# Reshaping a nanobody against a serine aminopeptidase domain protein

The target is a serine aminopeptidase S33 domain-containing protein from Pseudomonadota.

Target sequence: MPSERFEFLGDRGQRLAARLDRPDGRPRATALFAHCFTCGKDVLAASRIAGALVGHGFACLRFDFTGLGASEGEFGNAGFSSNVEDLVAAAACLRERGQVPELMIGHSLGGAAVLAAAAHVPEVRAVATIGAPAEVDHVLHQFGAGLEAIERDGSAEVVLAGRTFTISRSFVEDARAHRLPERLARLGRAILVMHAPTDATVGVDNARAIFDAARHPKSFVALDGADHLLSRPADSRYAAAVIAAWAERYLSPAD

Starting nanobody binder, numbered sequentially: EVQLVESGGGLVQAGDSLRLSCTASGRTLDDYFVAWFRQAPGKEREFVSVIIGDGSYRDYADSVRGRFSISADSAKNTVYLQMNSLKPEDTAVYYCAVNDGSFTFLYDEPESMQHWGQGTQVTVSS

Modelled complex:
Amino acid sequence: MPSERFEFLGDRGQRLAARLDRPDGRPRATALFAHCFTCGKDVLAASRIAGALVGHGFACLRFDFTGLGASEGEFGNAGFSSNVEDLVAAAACLRERGQVPELMIGHSLGGAAVLAAAAHVPEVRAVATIGAPAEVDHVLHQFGAGLEAIERDGSAEVVLAGRTFTISRSFVEDARAHRLPERLARLGRAILVMHAPTDATVGVDNARAIFDAARHPKSFVALDGADHLLSRPADSRYAAAVIAAWAERYLSPAD
Amino acid sequence: EVQLVESGGGLVQAGDSLRLSCTASGRTLDDYFVAWFRQAPGKEREFVSVIIGDGSYRDYADSVRGRFSISADSAKNTVYLQMNSLKPEDTAVYYCAVNDGSFTFLYDEPESMQHWGQGTQVTVSS
Repeated sequence: MPSERFEFLGDRGQRLAARLDRPDGRPRATALFAHCFTCGKDVLAASRIAGALVGHGFACLRFDFTGLGASEGEFGNAGFSSNVEDLVAAAACLRERGQVPELMIGHSLGGAAVLAAAAHVPEVRAVATIGAPAEVDHVLHQFGAGLEAIERDGSAEVVLAGRTFTISRSFVEDARAHRLPERLARLGRAILVMHAPTDATVGVDNARAIFDAARHPKSFVALDGADHLLSRPADSRYAAAVIAAWAERYLSPAD
Repeated sequence: EVQLVESGGGLVQAGDSLRLSCTASGRTLDDYFVAWFRQAPGKEREFVSVIIGDGSYRDYADSVRGRFSISADSAKNTVYLQMNSLKPEDTAVYYCAVNDGSFTFLYDEPESMQHWGQGTQVTVSS
């Protein structure tokens, strides 16, 4: 399985670290993958999904959003709008390489990001989400008491996933400004909503909200027995297999 | 509490093959990234190869792609690095390292690894 590392320029000229996994031979299509909140491109679920998609004949691009992983920039000042622009830049990079992304896939907050970005990526025909919140500001839950400090003082340090970040008030305001259901109502792309009914981080009602807001064609697949992070290898394999099969009827005809 | 033991290093001639092993105790490797890094004298540790212990994903540094292959045996809780067509430039101490693949983990960065083995010397003579 060939894997290529490179960089591309993101939202404000930051160099973003990318990893492109490809099948042997010509890929059926290219998927653009968006990772979870505070995660990076190499997390377990993202790597398993990318590997499984390659096994189904897809190329898969992953990258680190501004301020995360190996990418430049400051996470606490980037915000959700920056994540959307980074996805648009990743798609442009793929376009320049002759590998236009017909499929976008997002995990958790990355799911909200691909739904928001899809309108700005003309090549995308199909969008899949895994455990996505229906509203961007859902992530503010993770700040706990730090949220008040950010709003009061203009910024504060918060611990997210065991790491300390300095989060600005503008990050919080940006998250609250997004209205994902309104964007979904106008999106006009094929959508697959995947969600574990017992997800303890993002409740399954979020999947219903996304599905209800989206226009047809739209589909829902329960990831019965899975957790938010897809800790079981079989859940990542299943999600990838369903995405590959589902996307086939919306992608450009195979040669 | 994961403990890693590398084995299989040695002295060989250019063009020869070696197989390195990394055996874990304390936890199963199935849900870990298991990576090989190498360090030549006077140089920093550099990425060689990685596998998720259940075999679901693998990758290689460009310098070894096509010559090295990585595999896992879940029953033995062991990861293997098969090194073919060895070159003098492959001379290094080879380290096994693991990370559970959460958060901003980067599998090709030594600083991202949670646990390291003690290393095994590979020497390739001209």

All structures and binding effects here are model predictions, and experiments might show something different.

## Round 1: Tyr107Asp

The binder's Tyr107, in CDR3, lies against target Arg19 and Asp42, hydrogen-bonding to Arg19 and, through its backbone, to Asp42. Is Tyr107Asp predicted to bind better than, worse than, or the same as the starting design?

Far worse. Asp107 forms a salt bridge with Arg19, but binder Asp30 and Asp31 lose their bonds to target Arg48. A charge pair apparently cannot replace the ring's packing.

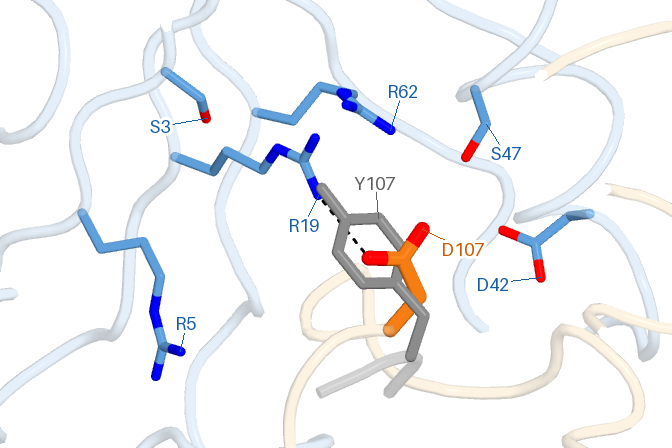
Tyr107Asp near Arg19 and Asp42, with the old side chain gray, the new one orange and target residues blue. Only one of the repeated predictions is pictured each time, with dashes for its possible hydrogen bonds; the discussion ignores those that don't recur across predictions.

## Round 2: Phe33Pro/Phe105Leu/Tyr107Asp

Phe33 in CDR1 rests on target Val43, Leu44 and Ser47, while Phe105 and Tyr107 in CDR3 both meet target Asp42. After Phe33Pro/Phe105Leu/Tyr107Asp, does predicted binding go down?

Yes, sharply, and no reliable complex emerges. Losing three aromatic rings probably strips away packing, though Tyr107Asp is already damaging alone.

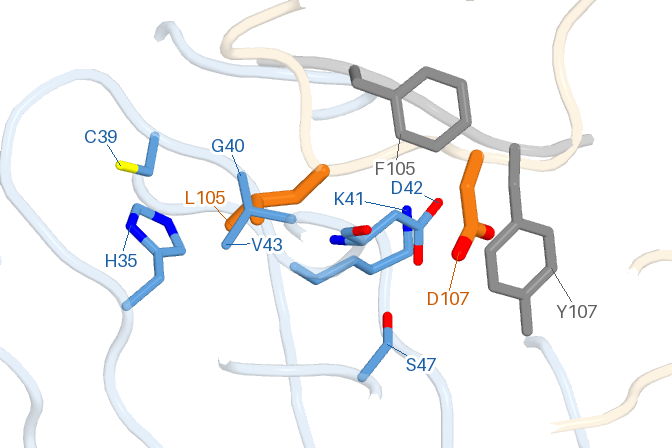
Phe105Leu and Tyr107Asp, overlaid on the earlier pose, near target Asp42 and Val43.

## Round 3: Ser56Arg

Ser56 in CDR2 hydrogen-bonds to Arg48 on a target helix. Does Ser56Arg strengthen modelled binding?

No, it gets much weaker, and the binder's placement becomes uncertain. A long, positive side chain may crowd and repel Arg48.

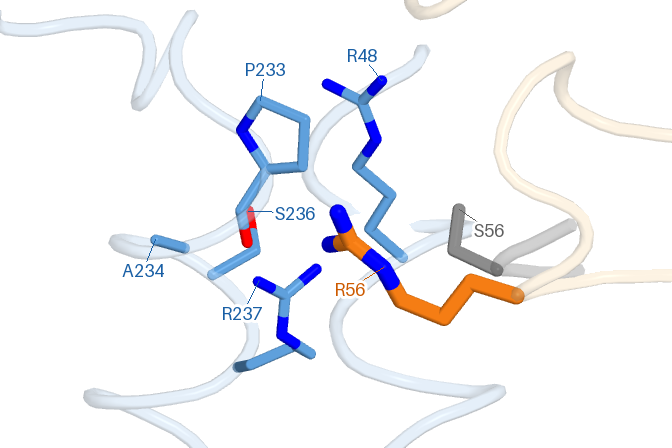
Ser56Arg, overlaid on the earlier pose, near target Arg48 and Pro233.

## Round 4: Tyr57Thr

Tyr57 in CDR2 contacts target Met1, Asp21 and Ser47, and hydrogen-bonds to Asp21 and Arg62. Might Tyr57Thr be expected to bind more poorly?

Yes, far poorer binding is expected, with no dependable pose. Threonine keeps a hydroxyl but is probably too short to reach the same partners.

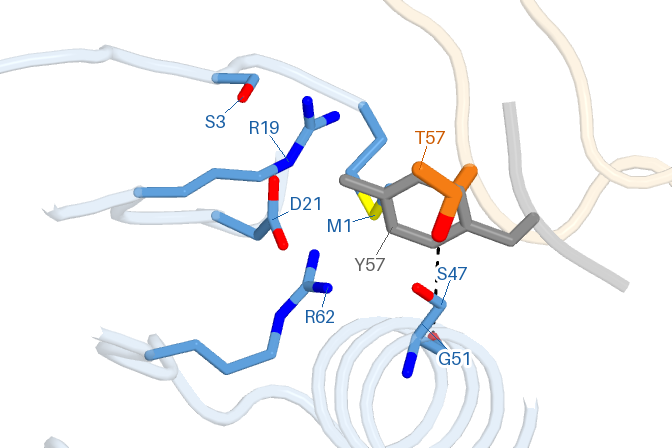
Tyr57Thr among target Met1, Asp21, Ser47 and Arg62.

## Round 5: Phe33Pro/Asp54Glu/Tyr57Phe

Asp54 in CDR2 pairs with target Arg48 and touches Pro233. Binder Phe33 covers the patch around target Leu44, and binder Tyr57 bonds to target Asp21 and Arg62. How does Phe33Pro/Asp54Glu/Tyr57Phe compare with the running best?

It is predicted to be far worse and cannot be placed confidently. The missing ring, longer acid and lost hydroxyl could each contribute.

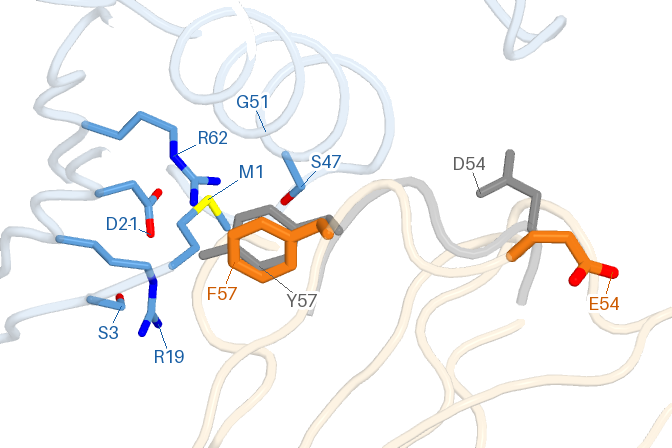
Tyr57Phe and Asp54Glu, overlaid on the earlier pose, with target Asp21, Ser47 and Arg62.

## Round 6: Asp30Asn/Thr104Asp/Phe105Val

In CDR1, Asp30 bonds through its backbone to target Arg48. In CDR3, Thr104 touches and hydrogen-bonds to target Arg163, and Phe105 leans on target Asp42. Does predicted binding fall after Asp30Asn/Thr104Asp/Phe105Val?

No, it rises, and this becomes the running best. Asn30 keeps the backbone bond, Asp104 lies against Arg163, and Val105 touches target Asp42 and Val43. An acid beside arginine and a compact hydrophobic group both plausibly help, but their effects cannot be separated.

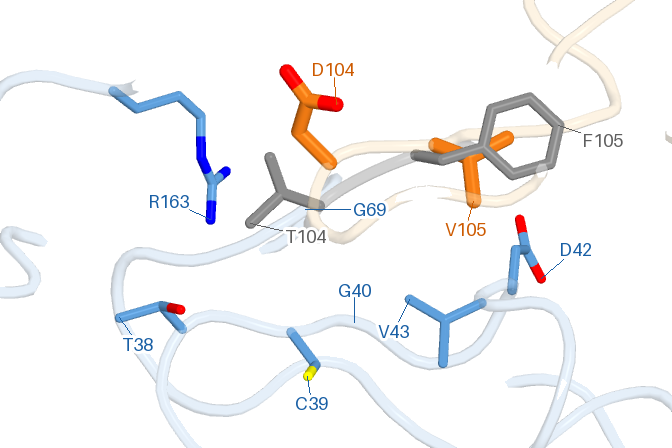
Thr104Asp and Phe105Val beside target Asp42, Val43 and Arg163.

## Round 7: Glu109Asp

In the running best, Glu109 of CDR3 forms a salt bridge with target Arg5. Does Glu109Asp strengthen computed binding?

Yes, and the change is carried forward. The shorter Asp109 has no consistent target contact, while the backbone of binder Tyr60 gains a hydrogen bond to Arg5. Shortening the acid may free Arg5 to settle against the framework.

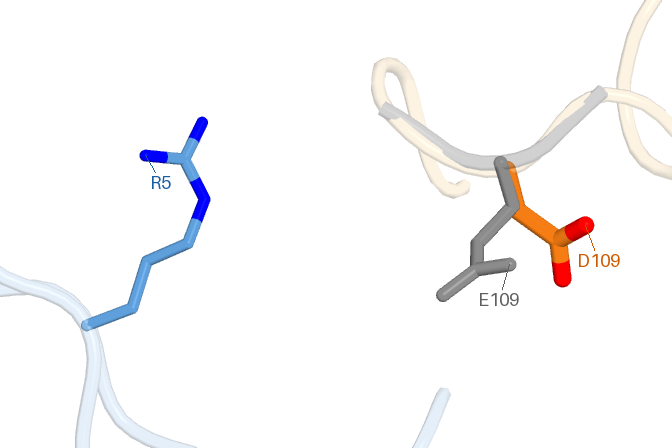
Glu109Asp with target Arg5.

## Round 8: Asp100Asn/Ser102Tyr/Tyr107Lys

In CDR3, Asp100 grazes target Leu44, Ser102 brushes target Val43, and Tyr107 holds target Arg19 and Asp42. Might Asp100Asn/Ser102Tyr/Tyr107Lys bind more poorly?

Yes, much poorer binding is expected, and no trustworthy pose appears. Lysine may be repelled by Arg19, though the other changes could also hurt.

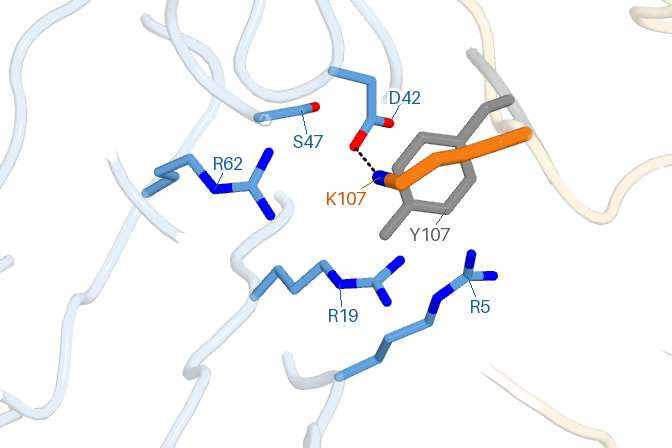
Tyr107Lys near target Arg5, Arg19 and Asp42.

## Round 9: Ser56Trp

The binder's Ser56 still hydrogen-bonds to target Arg48. Is Ser56Trp better, worse, or the same as the running best in predicted binding?

Far worse, with the binding geometry left unresolved. Since neutral tryptophan and charged arginine both fare badly, bulk or loss of the serine's bond seems likelier than charge alone.

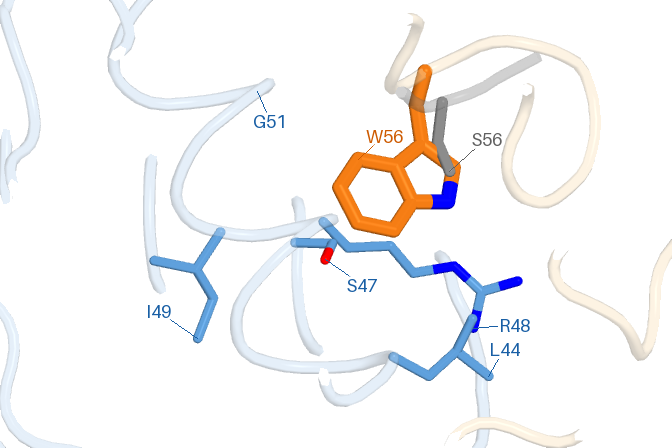
Ser56Trp, overlaid on the earlier pose, near target Ser47 and Arg48.

## Round 10: Tyr107Asp

The running best retains Tyr107 against target Arg19 and Asp42. In this newer background, does modelled binding drop after Tyr107Asp?

Yes, steeply. Asp107 forms salt bridges with target Arg5 and Arg19 but sits near the negative Asp42. Backbone bonds from binder Tyr60 and Phe103 to the target also disappear. Again, the site seems to need the ring more than added charge.

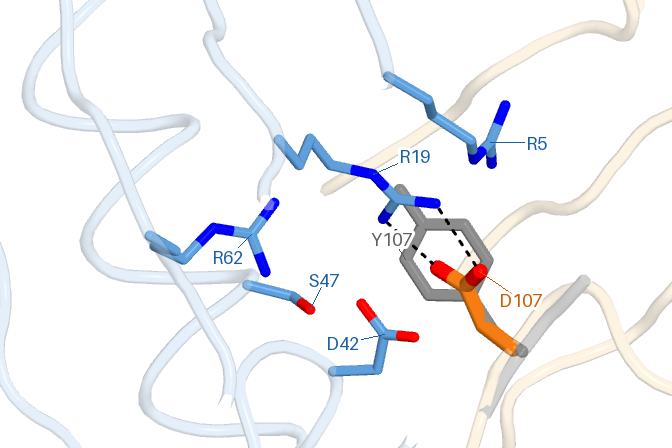
Tyr107Asp among target Arg5, Arg19 and Asp42.

## Round 11: Gly101Phe

Gly101 in CDR3 shares a backbone-to-backbone hydrogen bond with target Leu44. Does Gly101Phe tighten predicted binding?

No, it weakens greatly. Phe101 finds no lasting contact, and binder Tyr57 loses its packing against target Asp21. Glycine probably permits a close approach or loop shape that a large side chain prevents.

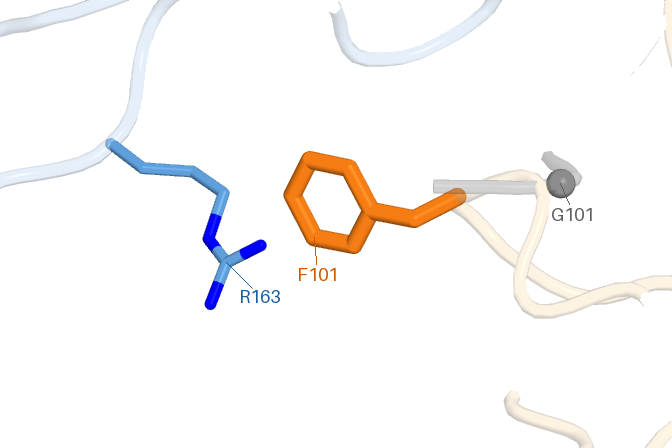
Gly101Phe with target Arg163, the old binder overlaid on the new pose.

## Round 12: Asn30Ser/Asp104Ser/Val105Phe

Binder Asn30 bonds through its backbone to target Arg48. Asp104 touches target Arg163, here with a salt bridge, and Val105 meets target Asp42 and Val43. Should Asn30Ser/Asp104Ser/Val105Phe be expected to bind less well?

Yes, poorer binding is expected, and the binder shifts. Ser30 keeps the backbone bond, Ser104 bonds to target Asp64, and Phe105 reaches a patch including target His35, Ala46 and Phe63. These new contacts apparently do not make up for the disturbed arrangement.

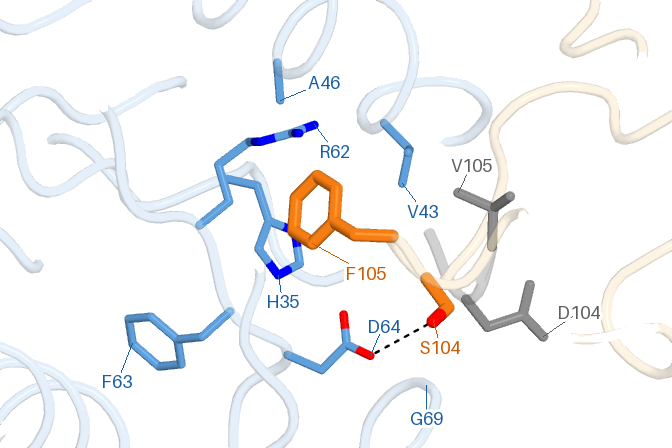
Val105Phe and Asp104Ser near target His35, Phe63 and Asp64, the old binder overlaid on the new pose.

## Round 13: Phe103Glu

Phe103 in CDR3 nestles against target Cys39, Ala161 and Leu229, with a backbone bond to target Gly40. Is Phe103Glu predicted to be better, worse, or level with the running best?

Better, so it is kept. Glu103 preserves the Cys39 and Gly40 contacts and adds a hydrogen bond to target Thr38. That polar contact may outweigh the lost hydrophobic packing.

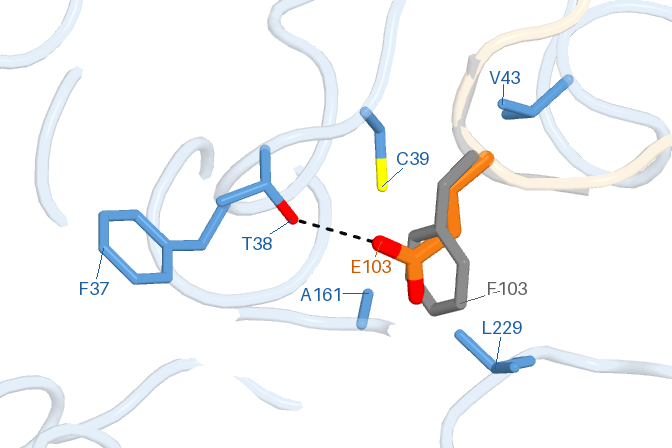
Phe103Glu among target Thr38, Cys39, Ala161 and Leu229.

## Round 14: Asp31Asn/Asp54Ile/Tyr107Leu

Asp31 in CDR1 and Asp54 in CDR2 both form salt bridges with target Arg48, while Tyr107 engages target Arg19 and Asp42. After Asp31Asn/Asp54Ile/Tyr107Leu, does computed binding decline?

Yes, severely, leaving no credible pose. Removing both acids and the tyrosine probably loosens two anchors at once.

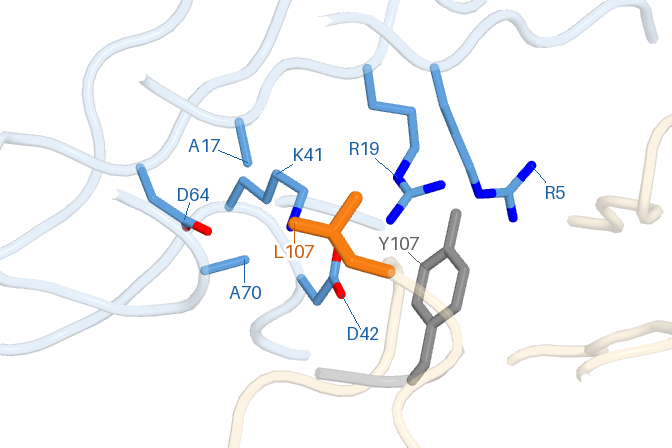
Tyr107Leu, overlaid on the earlier pose, near target Arg19 and Asp42.

## What does this target want from a binder?

The best design carries Asp30Asn/Phe103Glu/Thr104Asp/Phe105Val/Glu109Asp and is predicted to bind far better than the start.

Final sequence: EVQLVESGGGLVQAGDSLRLSCTASGRTLNDYFVAWFRQAPGKEREFVSVIIGDGSYRDYADSVRGRFSISADSAKNTVYLQMNSLKPEDTAVYYCAVNDGSEDVLYDDPESMQHWGQGTQVTVSS

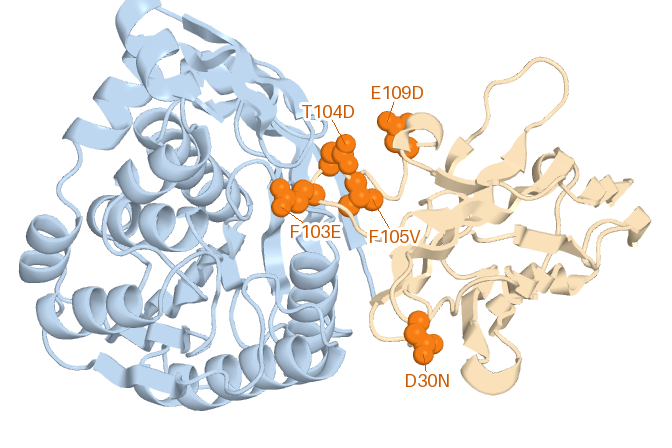
The final complex, with the target pale blue, the binder pale orange and side chains that differ from the start as orange spheres.

The predictions favor keeping two binder tyrosines: Tyr57 against target Asp21 and Arg62, and Tyr107 against target Arg19 and Asp42. Around target Arg48, they favor a small, polar Ser56. The binder's acidic Asp31 and Asp54 and aromatic Phe33 also look worth keeping, though they are changed only in combinations.

In CDR3, the predictions favor glycine at 101, a hydrogen-bonding glutamate at 103 and the shorter acid at 109. Aspartate at 104 and compact valine at 105 are supported only as part of a group. The predictions discourage bulk at 56 or 101 and replacement of either tyrosine, even when the replacement brings new salt bridges.